Biochemist: The target is small ribosomal subunit protein eS17 from Nitrososphaerota: MDRIRRISQTLLQRYPDRFTTDFEKNKEVLSELTIISSKTLRNHIAGYITKTLKTGSEEKEVIEAEAQAVQ

The starting nanobody is: QVQLVESGGGLVQSGDSLRLSCTASGRDFIVIYMGWYRQAPGKRRELVADISLGGSTNYADSVKGRFTISRDNTKDTVYLQMNSLKPEDTAVYYCNAKVDGSSRDYWGKGTQVTVSS

In silico complex, binder last:
Amino acid sequence: MDRIRRISQTLLQRYPDRFTTDFEKNKEVLSELTIISSKTLRNHIAGYITKTLKTGSEEKEVIEAEAQAVQ
Amino acid sequence: QVQLVESGGGLVQSGDSLRLSCTASGRDFIVIYMGWYRQAPGKRRELVADISLGGSTNYADSVKGRFTISRDNTKDTVYLQMNSLKPEDTAVYYCNAKVDGSSRDYWGKGTQVTVSS
């Protein structure tokens, strides 16, 4: 959903140090940061944030591996 | 849709404390910010305090140190603790919210706060 993406990206931009790759901790952080009307909506946002941070870490690792492999 | 319900207004004496509550209800909303505005007779509505995404707070200069805005995540509720009330604080206090996916703000019906000398 564009809504989930937009909110997740806003939170990551404003509070990059508050989120981790730990889904359960990210759910707790969301509850500290704002009122979200449903558990399902909170879980979707937490999942998006967790995935974004894991994907970013994986991309960095791939780039570093490719750089090492190239002469 | 989001509905905002205020409570806690009333008549008090100068120096007293009062706590306003605003509860948000509805489906499929995420609060960007919630806060309090007030309007005295013959004056424009003015910001009193707000609490935004991430818990950041902002206060009007006239209430700093006396009023505290806070949030209860488990009850979808924002509070305004008003200490050391002055007659100048007399106004209708309105809850205000901005939620994601809406181009306009939501407003409560207002609650009267009257501070006598």

Structural biologist: Every structure and change in binding here is computed rather than measured.

Biochemist: Numbering sequentially along each chain, does phenylalanine in place of the binder's Val31, in CDR1, change its hold on the target?

Structural biologist: The starting design has no reliable pose, so its residues' contacts are unknown. The variant is predicted to lose hold. It can't be placed either, leaving the cause unclear.

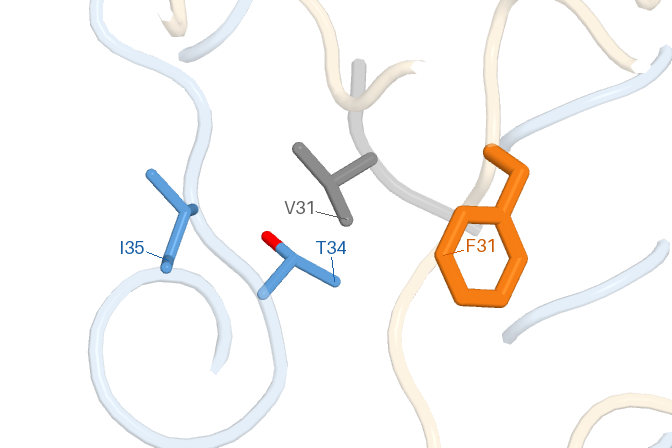
Phenylalanine (orange) in place of Val31 (gray), with target Thr34 and Ile35 in blue. In every panel, a dashed line is a polar contact in that particular model; the discussion ignores those that don't recur across predictions.

Biochemist: With histidine in place of Phe29, also in CDR1, is binding stronger or weaker?

Structural biologist: Weaker, by prediction. Neither version docks convincingly, so no contact explains it.

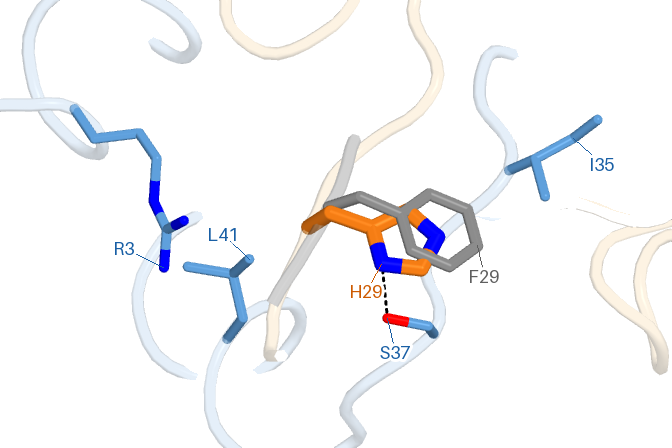
Histidine in place of Phe29, with target Ile35 and Ser37.

Biochemist: Could you check whether tryptophan in place of Gly54, in CDR2, gives the target a stronger partner?

Structural biologist: A weaker one is predicted, again without a trustworthy pose.

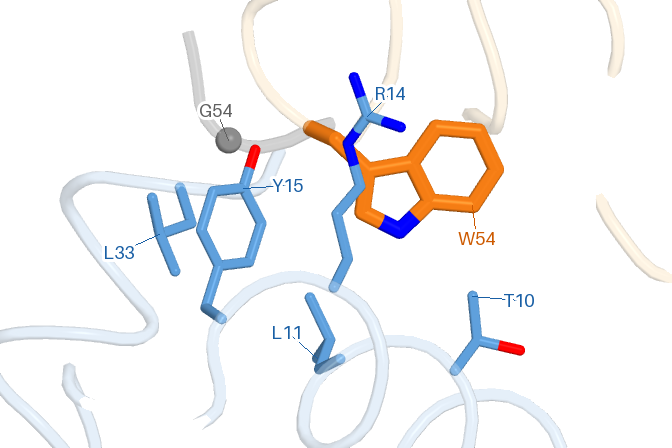
Tryptophan in place of Gly54, with target Arg14, Tyr15 and Leu33.

Biochemist: My budget only covers variants that improve binding. Does methionine in place of Val31 qualify?

Structural biologist: It doesn't; predicted binding is flat, and the pose remains uncertain. Perhaps a flexible chain fits here more easily than phenylalanine's ring.

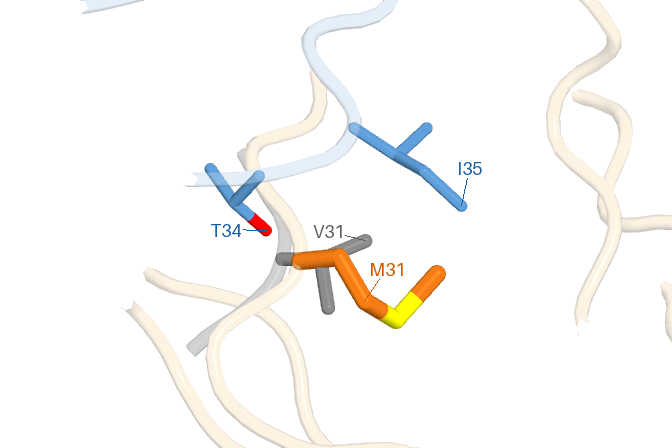
Methionine in place of Val31, with target Thr34 and Ile35.

Biochemist: Would you expect leucine in place of Gly55, in CDR2, to help engage the target?

Structural biologist: No, modelled engagement seems unaffected. The leucine finds no consistent partner on the target, which may be why.

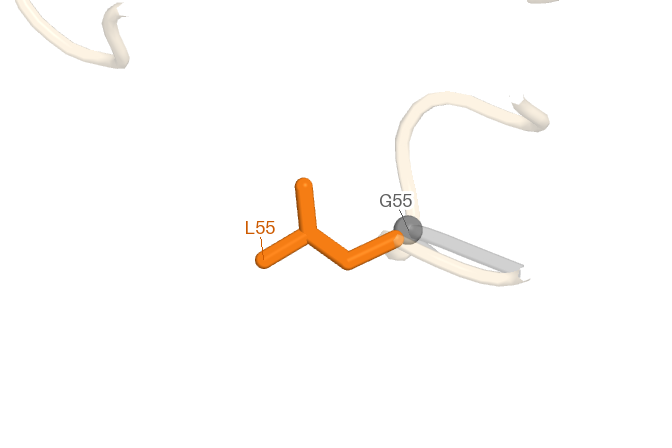
Leucine in place of Gly55, with the old binder laid onto the new pose.

Biochemist: Does tyrosine in place of Asp28, in CDR1, impair binding?

Structural biologist: No, predicted binding is about the same. Tyr28 rests against target Leu41, and its backbone hydrogen-bonds to target Arg3 and Ser37, but such bonds don't require tyrosine.

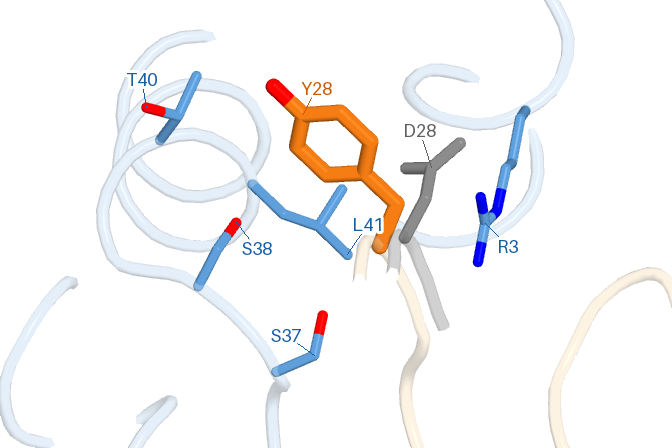
Tyrosine in place of Asp28, with target Arg3, Ser37 and Leu41.

Biochemist: With asparagine in place of Ile32, in CDR1, does the binder hold on any differently?

Structural biologist: Not really, in the prediction. Asn32 makes no lasting contact with the target, so its amide apparently adds nothing.

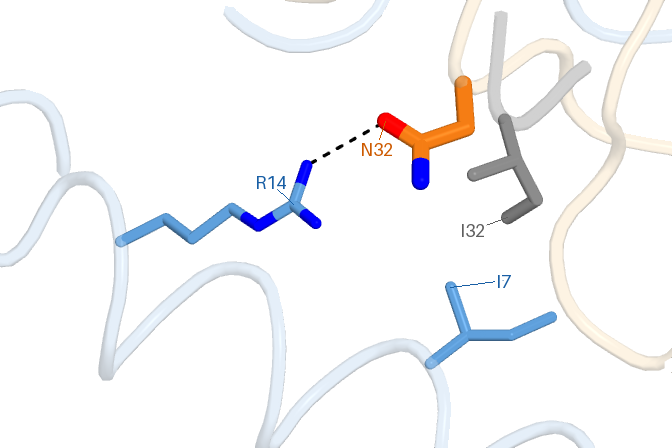
Asparagine in place of Ile32, with target Ile7 and Arg14.

Biochemist: Pick the word for serine in place of Gly54: stronger or weaker?

Structural biologist: Weaker, as computed, with no dependable pose to show why. The starting sequence remains the working design.

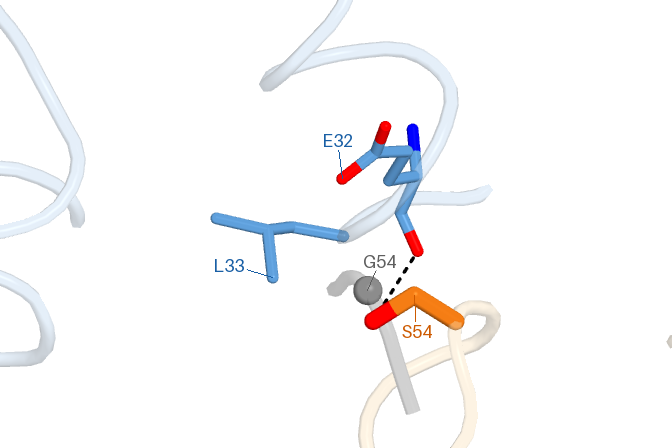
Serine in place of Gly54, with target Glu32 and Leu33 and the old binder laid onto the new pose.

Biochemist: Does glutamate in place of Ser52, in CDR2, make a stronger partner?

Structural biologist: Yes, a stronger one is predicted, and it becomes the working design. Glu52 only grazes target Arg14. Their opposite charges may help, but so slight a contact hardly explains the gain.

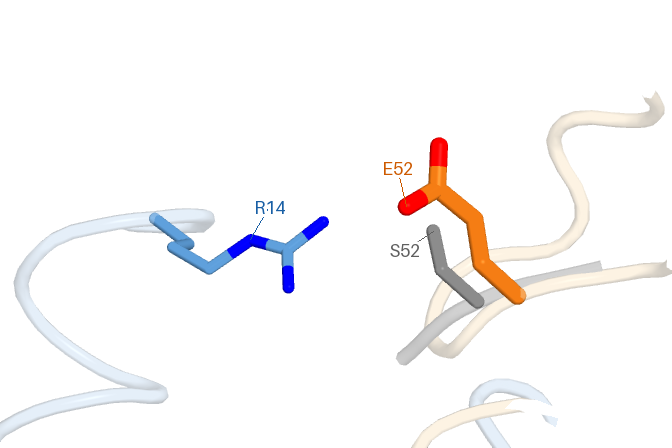
Glutamate in place of Ser52, with target Arg14.

Biochemist: On that background, does leucine in place of Gly54 qualify for my budget?

Structural biologist: In the working design, Gly54 shares a backbone-to-backbone hydrogen bond with target Leu33. Leucine doesn't qualify; predicted binding goes down. The pose becomes uncertain, possibly because a side chain disrupts that close approach.

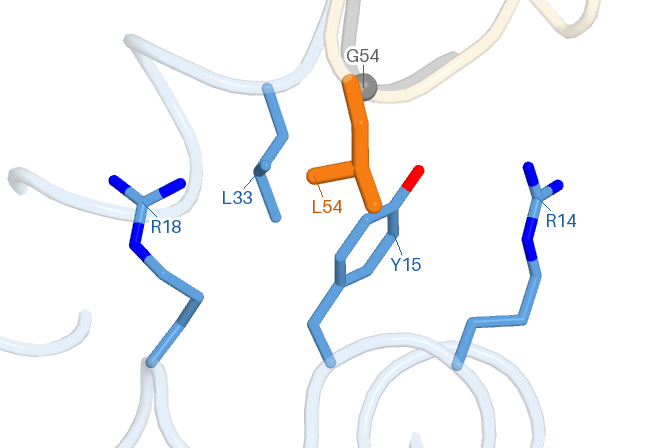
Leucine in place of Gly54, laid onto the earlier pose, with target Tyr15 and Leu33.

Biochemist: Would tryptophan in place of Gly54 help engagement now that Glu52 is present?

Structural biologist: It replaces the same glycine bonded to target Leu33, and is predicted to hinder engagement severely. No reliable pose remains; there is probably no room for the large ring.

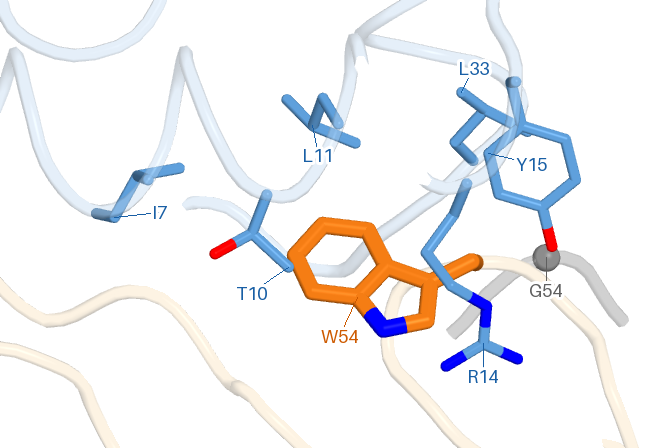
Tryptophan in place of Gly54, with target Leu11, Tyr15 and Leu33.

Biochemist: Does threonine in place of Gly54, at that same backbone contact, impair binding?

Structural biologist: Yes, predicted binding is impaired. Thr54 lies against target Tyr15 and Leu33, but the pose shifts and the glycine's hydrogen bond is gone. Binder Leu53 gains target Ile35 while losing its packing and hydrogen bond with Tyr15, and binder Val31 loses its bond to target Thr34. Even a modest side chain seems to unseat the loop, so glycine stays.

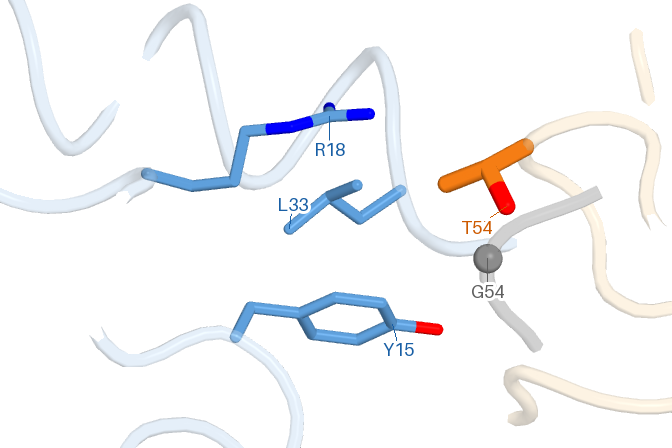
Threonine in place of Gly54, with target Tyr15, Arg18 and Leu33.

Biochemist: With phenylalanine in place of Asp100, in CDR3, does the hold change?

Structural biologist: Asp100 forms salt bridges with target Arg3 and Arg6 and touches Ile7. The variant is predicted to hold on better and becomes the working design. Phe100 sits against target Ile7 and Thr10, while binder Leu53 gains contact with target Leu33. Covering this helical surface with a nonpolar ring probably outweighs the salt bridges, which compete with water.

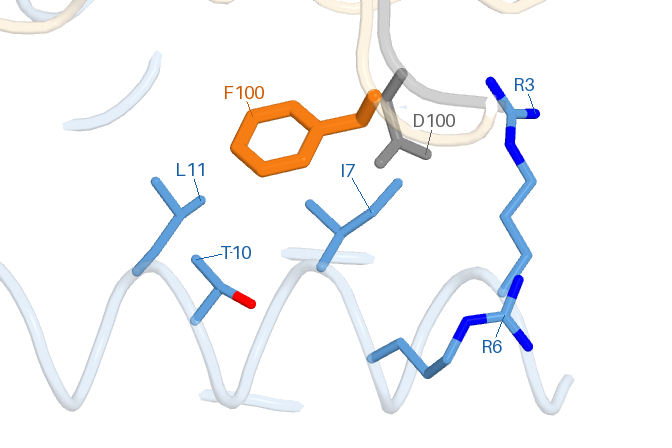
Phenylalanine in place of Asp100, with target Arg3, Arg6, Ile7 and Thr10.

Biochemist: Aspartate in place of Glu52: stronger or weaker?

Structural biologist: Glu52 has no persistent target contact in the working design. The prediction is far weaker, although Asp52 forms a salt bridge with target Arg14. The contacts don't explain the drop, and Glu52 stays.

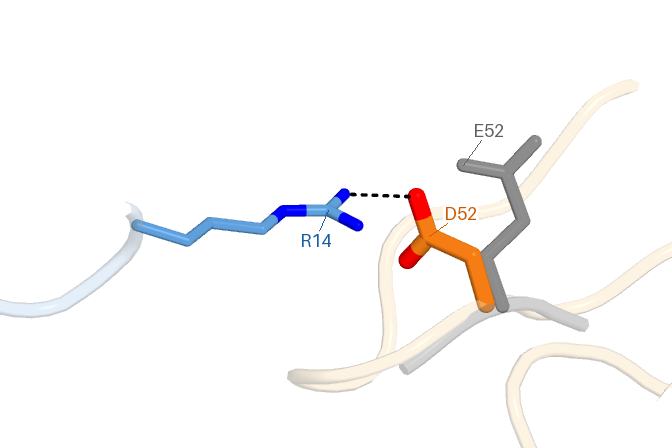
Aspartate in place of Glu52, with target Arg14.

Biochemist: Could you check whether asparagine in place of Asp28 makes a stronger partner?

Structural biologist: Asp28 hydrogen-bonds through its backbone to target Arg3 and Ser37. A weaker partner is predicted. Both bonds survive, so losing the negative charge near Arg3 may matter, though uncharged tyrosine is tolerated in the starting design.

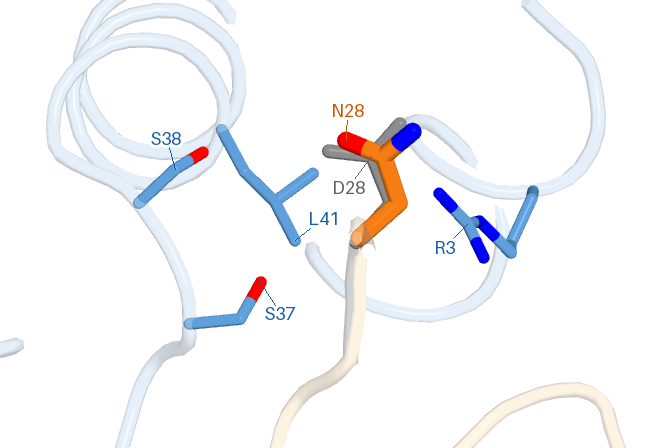
Asparagine in place of Asp28, with target Arg3 and Ser37.

Biochemist: Does tyrosine in place of Phe29 earn a place in my budget?

Structural biologist: Phe29 lies against target Ile35 and Ser37, with backbone hydrogen bonds to Ser37. Tyrosine doesn't qualify; predicted binding falls. It keeps the Ser37 contacts but loses Ile35, although binder Asp28 gains a salt bridge to target Arg3 and binder Phe100 reaches target Arg6. Since histidine also fares worse, a wholly nonpolar ring seems preferred.

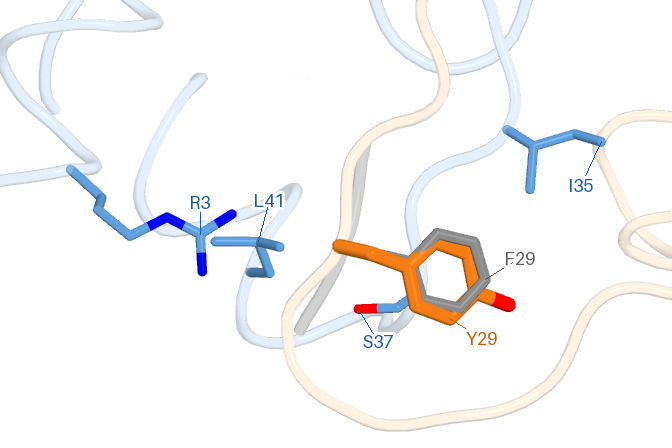
Tyrosine in place of Phe29, with target Arg3, Ile35 and Ser37.

Biochemist: Would you expect asparagine in place of Arg27, in CDR1, to help?

Structural biologist: Arg27 only brushes target Ser37. Modelled engagement seems unaffected. Asparagine touches it just as lightly, suggesting a peripheral position, and the working design keeps arginine.

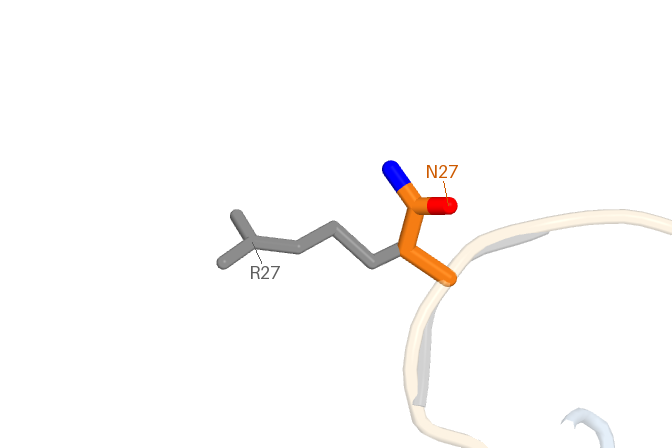
Asparagine in place of Arg27, with no target residue close enough to draw.

Biochemist: Does phenylalanine in place of Ile30, in CDR1, impair binding?

Structural biologist: Ile30 nestles among target Ile7, Ile36, Leu41 and Ile45. The substitution improves predicted binding and joins the working design. Phe30 gives up Leu41, keeps the other three and adds target Leu11 and Thr34, probably filling this hydrophobic patch more fully. Meanwhile, binder Phe100 trades target Thr10 for Arg6.

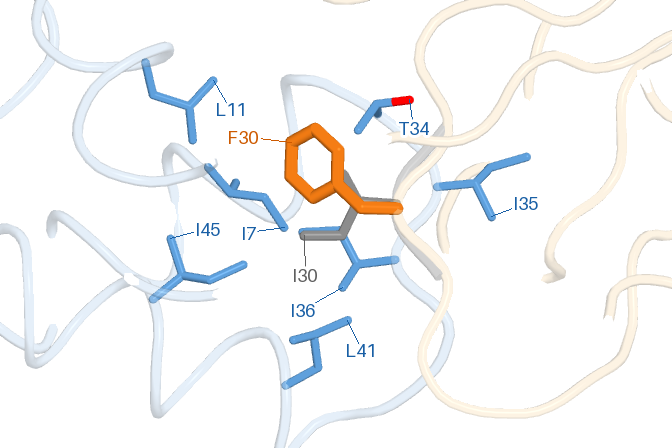
Phenylalanine in place of Ile30, with target Ile7, Leu11, Thr34, Ile36 and Ile45.

Biochemist: With aspartate in place of Val31, does the binder hold on differently?

Structural biologist: Val31 leans on target Ile35, and its backbone hydrogen-bonds to target Thr34 and the backbone of Ile35. The variant is predicted to lose much of its hold. It has no reliable pose, plausibly because burying a charge against isoleucine is costly. Valine stays.

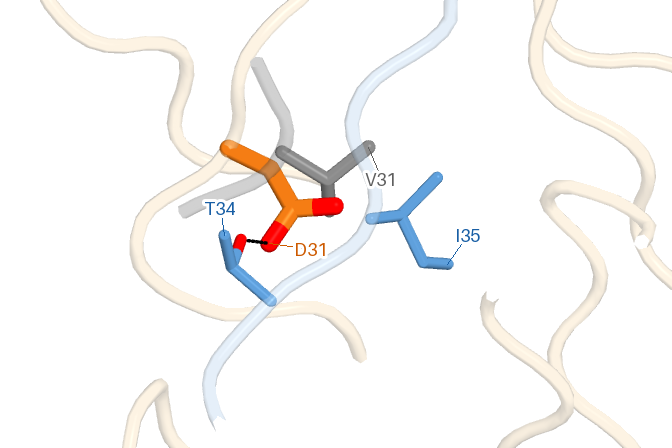
Aspartate in place of Val31, with target Thr34 and Ile35.

Biochemist: Which design comes out best overall?

Structural biologist: The one with glutamate in place of Ser52 and phenylalanine in place of both Asp100 and Ile30. It is predicted to bind far better than the start, with a confidently modelled interface.

Its sequence is: QVQLVESGGGLVQSGDSLRLSCTASGRDFFVIYMGWYRQAPGKRRELVADIELGGSTNYADSVKGRFTISRDNTKDTVYLQMNSLKPEDTAVYYCNAKVFGSSRDYWGKGTQVTVSS

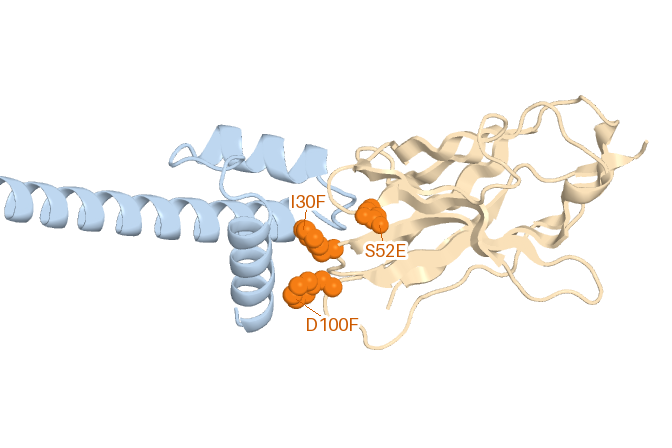
The final complex, with the target pale blue, the binder pale orange and side chains that differ from the start as orange spheres.

Biochemist: So what does this target want from a binder?

Structural biologist: The predictions favor backbone pairing with the target's loop from Thr34 to Ser37, surrounded by nonpolar packing. Binder Asp28, Phe29 and Val31 supply backbone bonds there. Their preferred side chains are an acid at 28 to meet target Arg3, and a nonpolar ring at 29 and a modest aliphatic group at 31 to cover target Ile35. Phenylalanine suits binder position 30, in the hydrophobic patch, and position 100, against target Arg3, Arg6 and Ile7.

In CDR2, they favor glycine at 54 beside target Leu33, and glutamate at 52 for unclear reasons. Binder Leu53 contacts target Leu11, Tyr15, Leu33 and Thr34, while framework Arg71, Asn73 and Asp76 meet the target between Ser31 and Ile35, though no variant tests those four positions.

They argue against any side chain at 54, polar rings at 29, an acid or a bulky ring at 31, and the shorter acid at 52, even though it makes a salt bridge.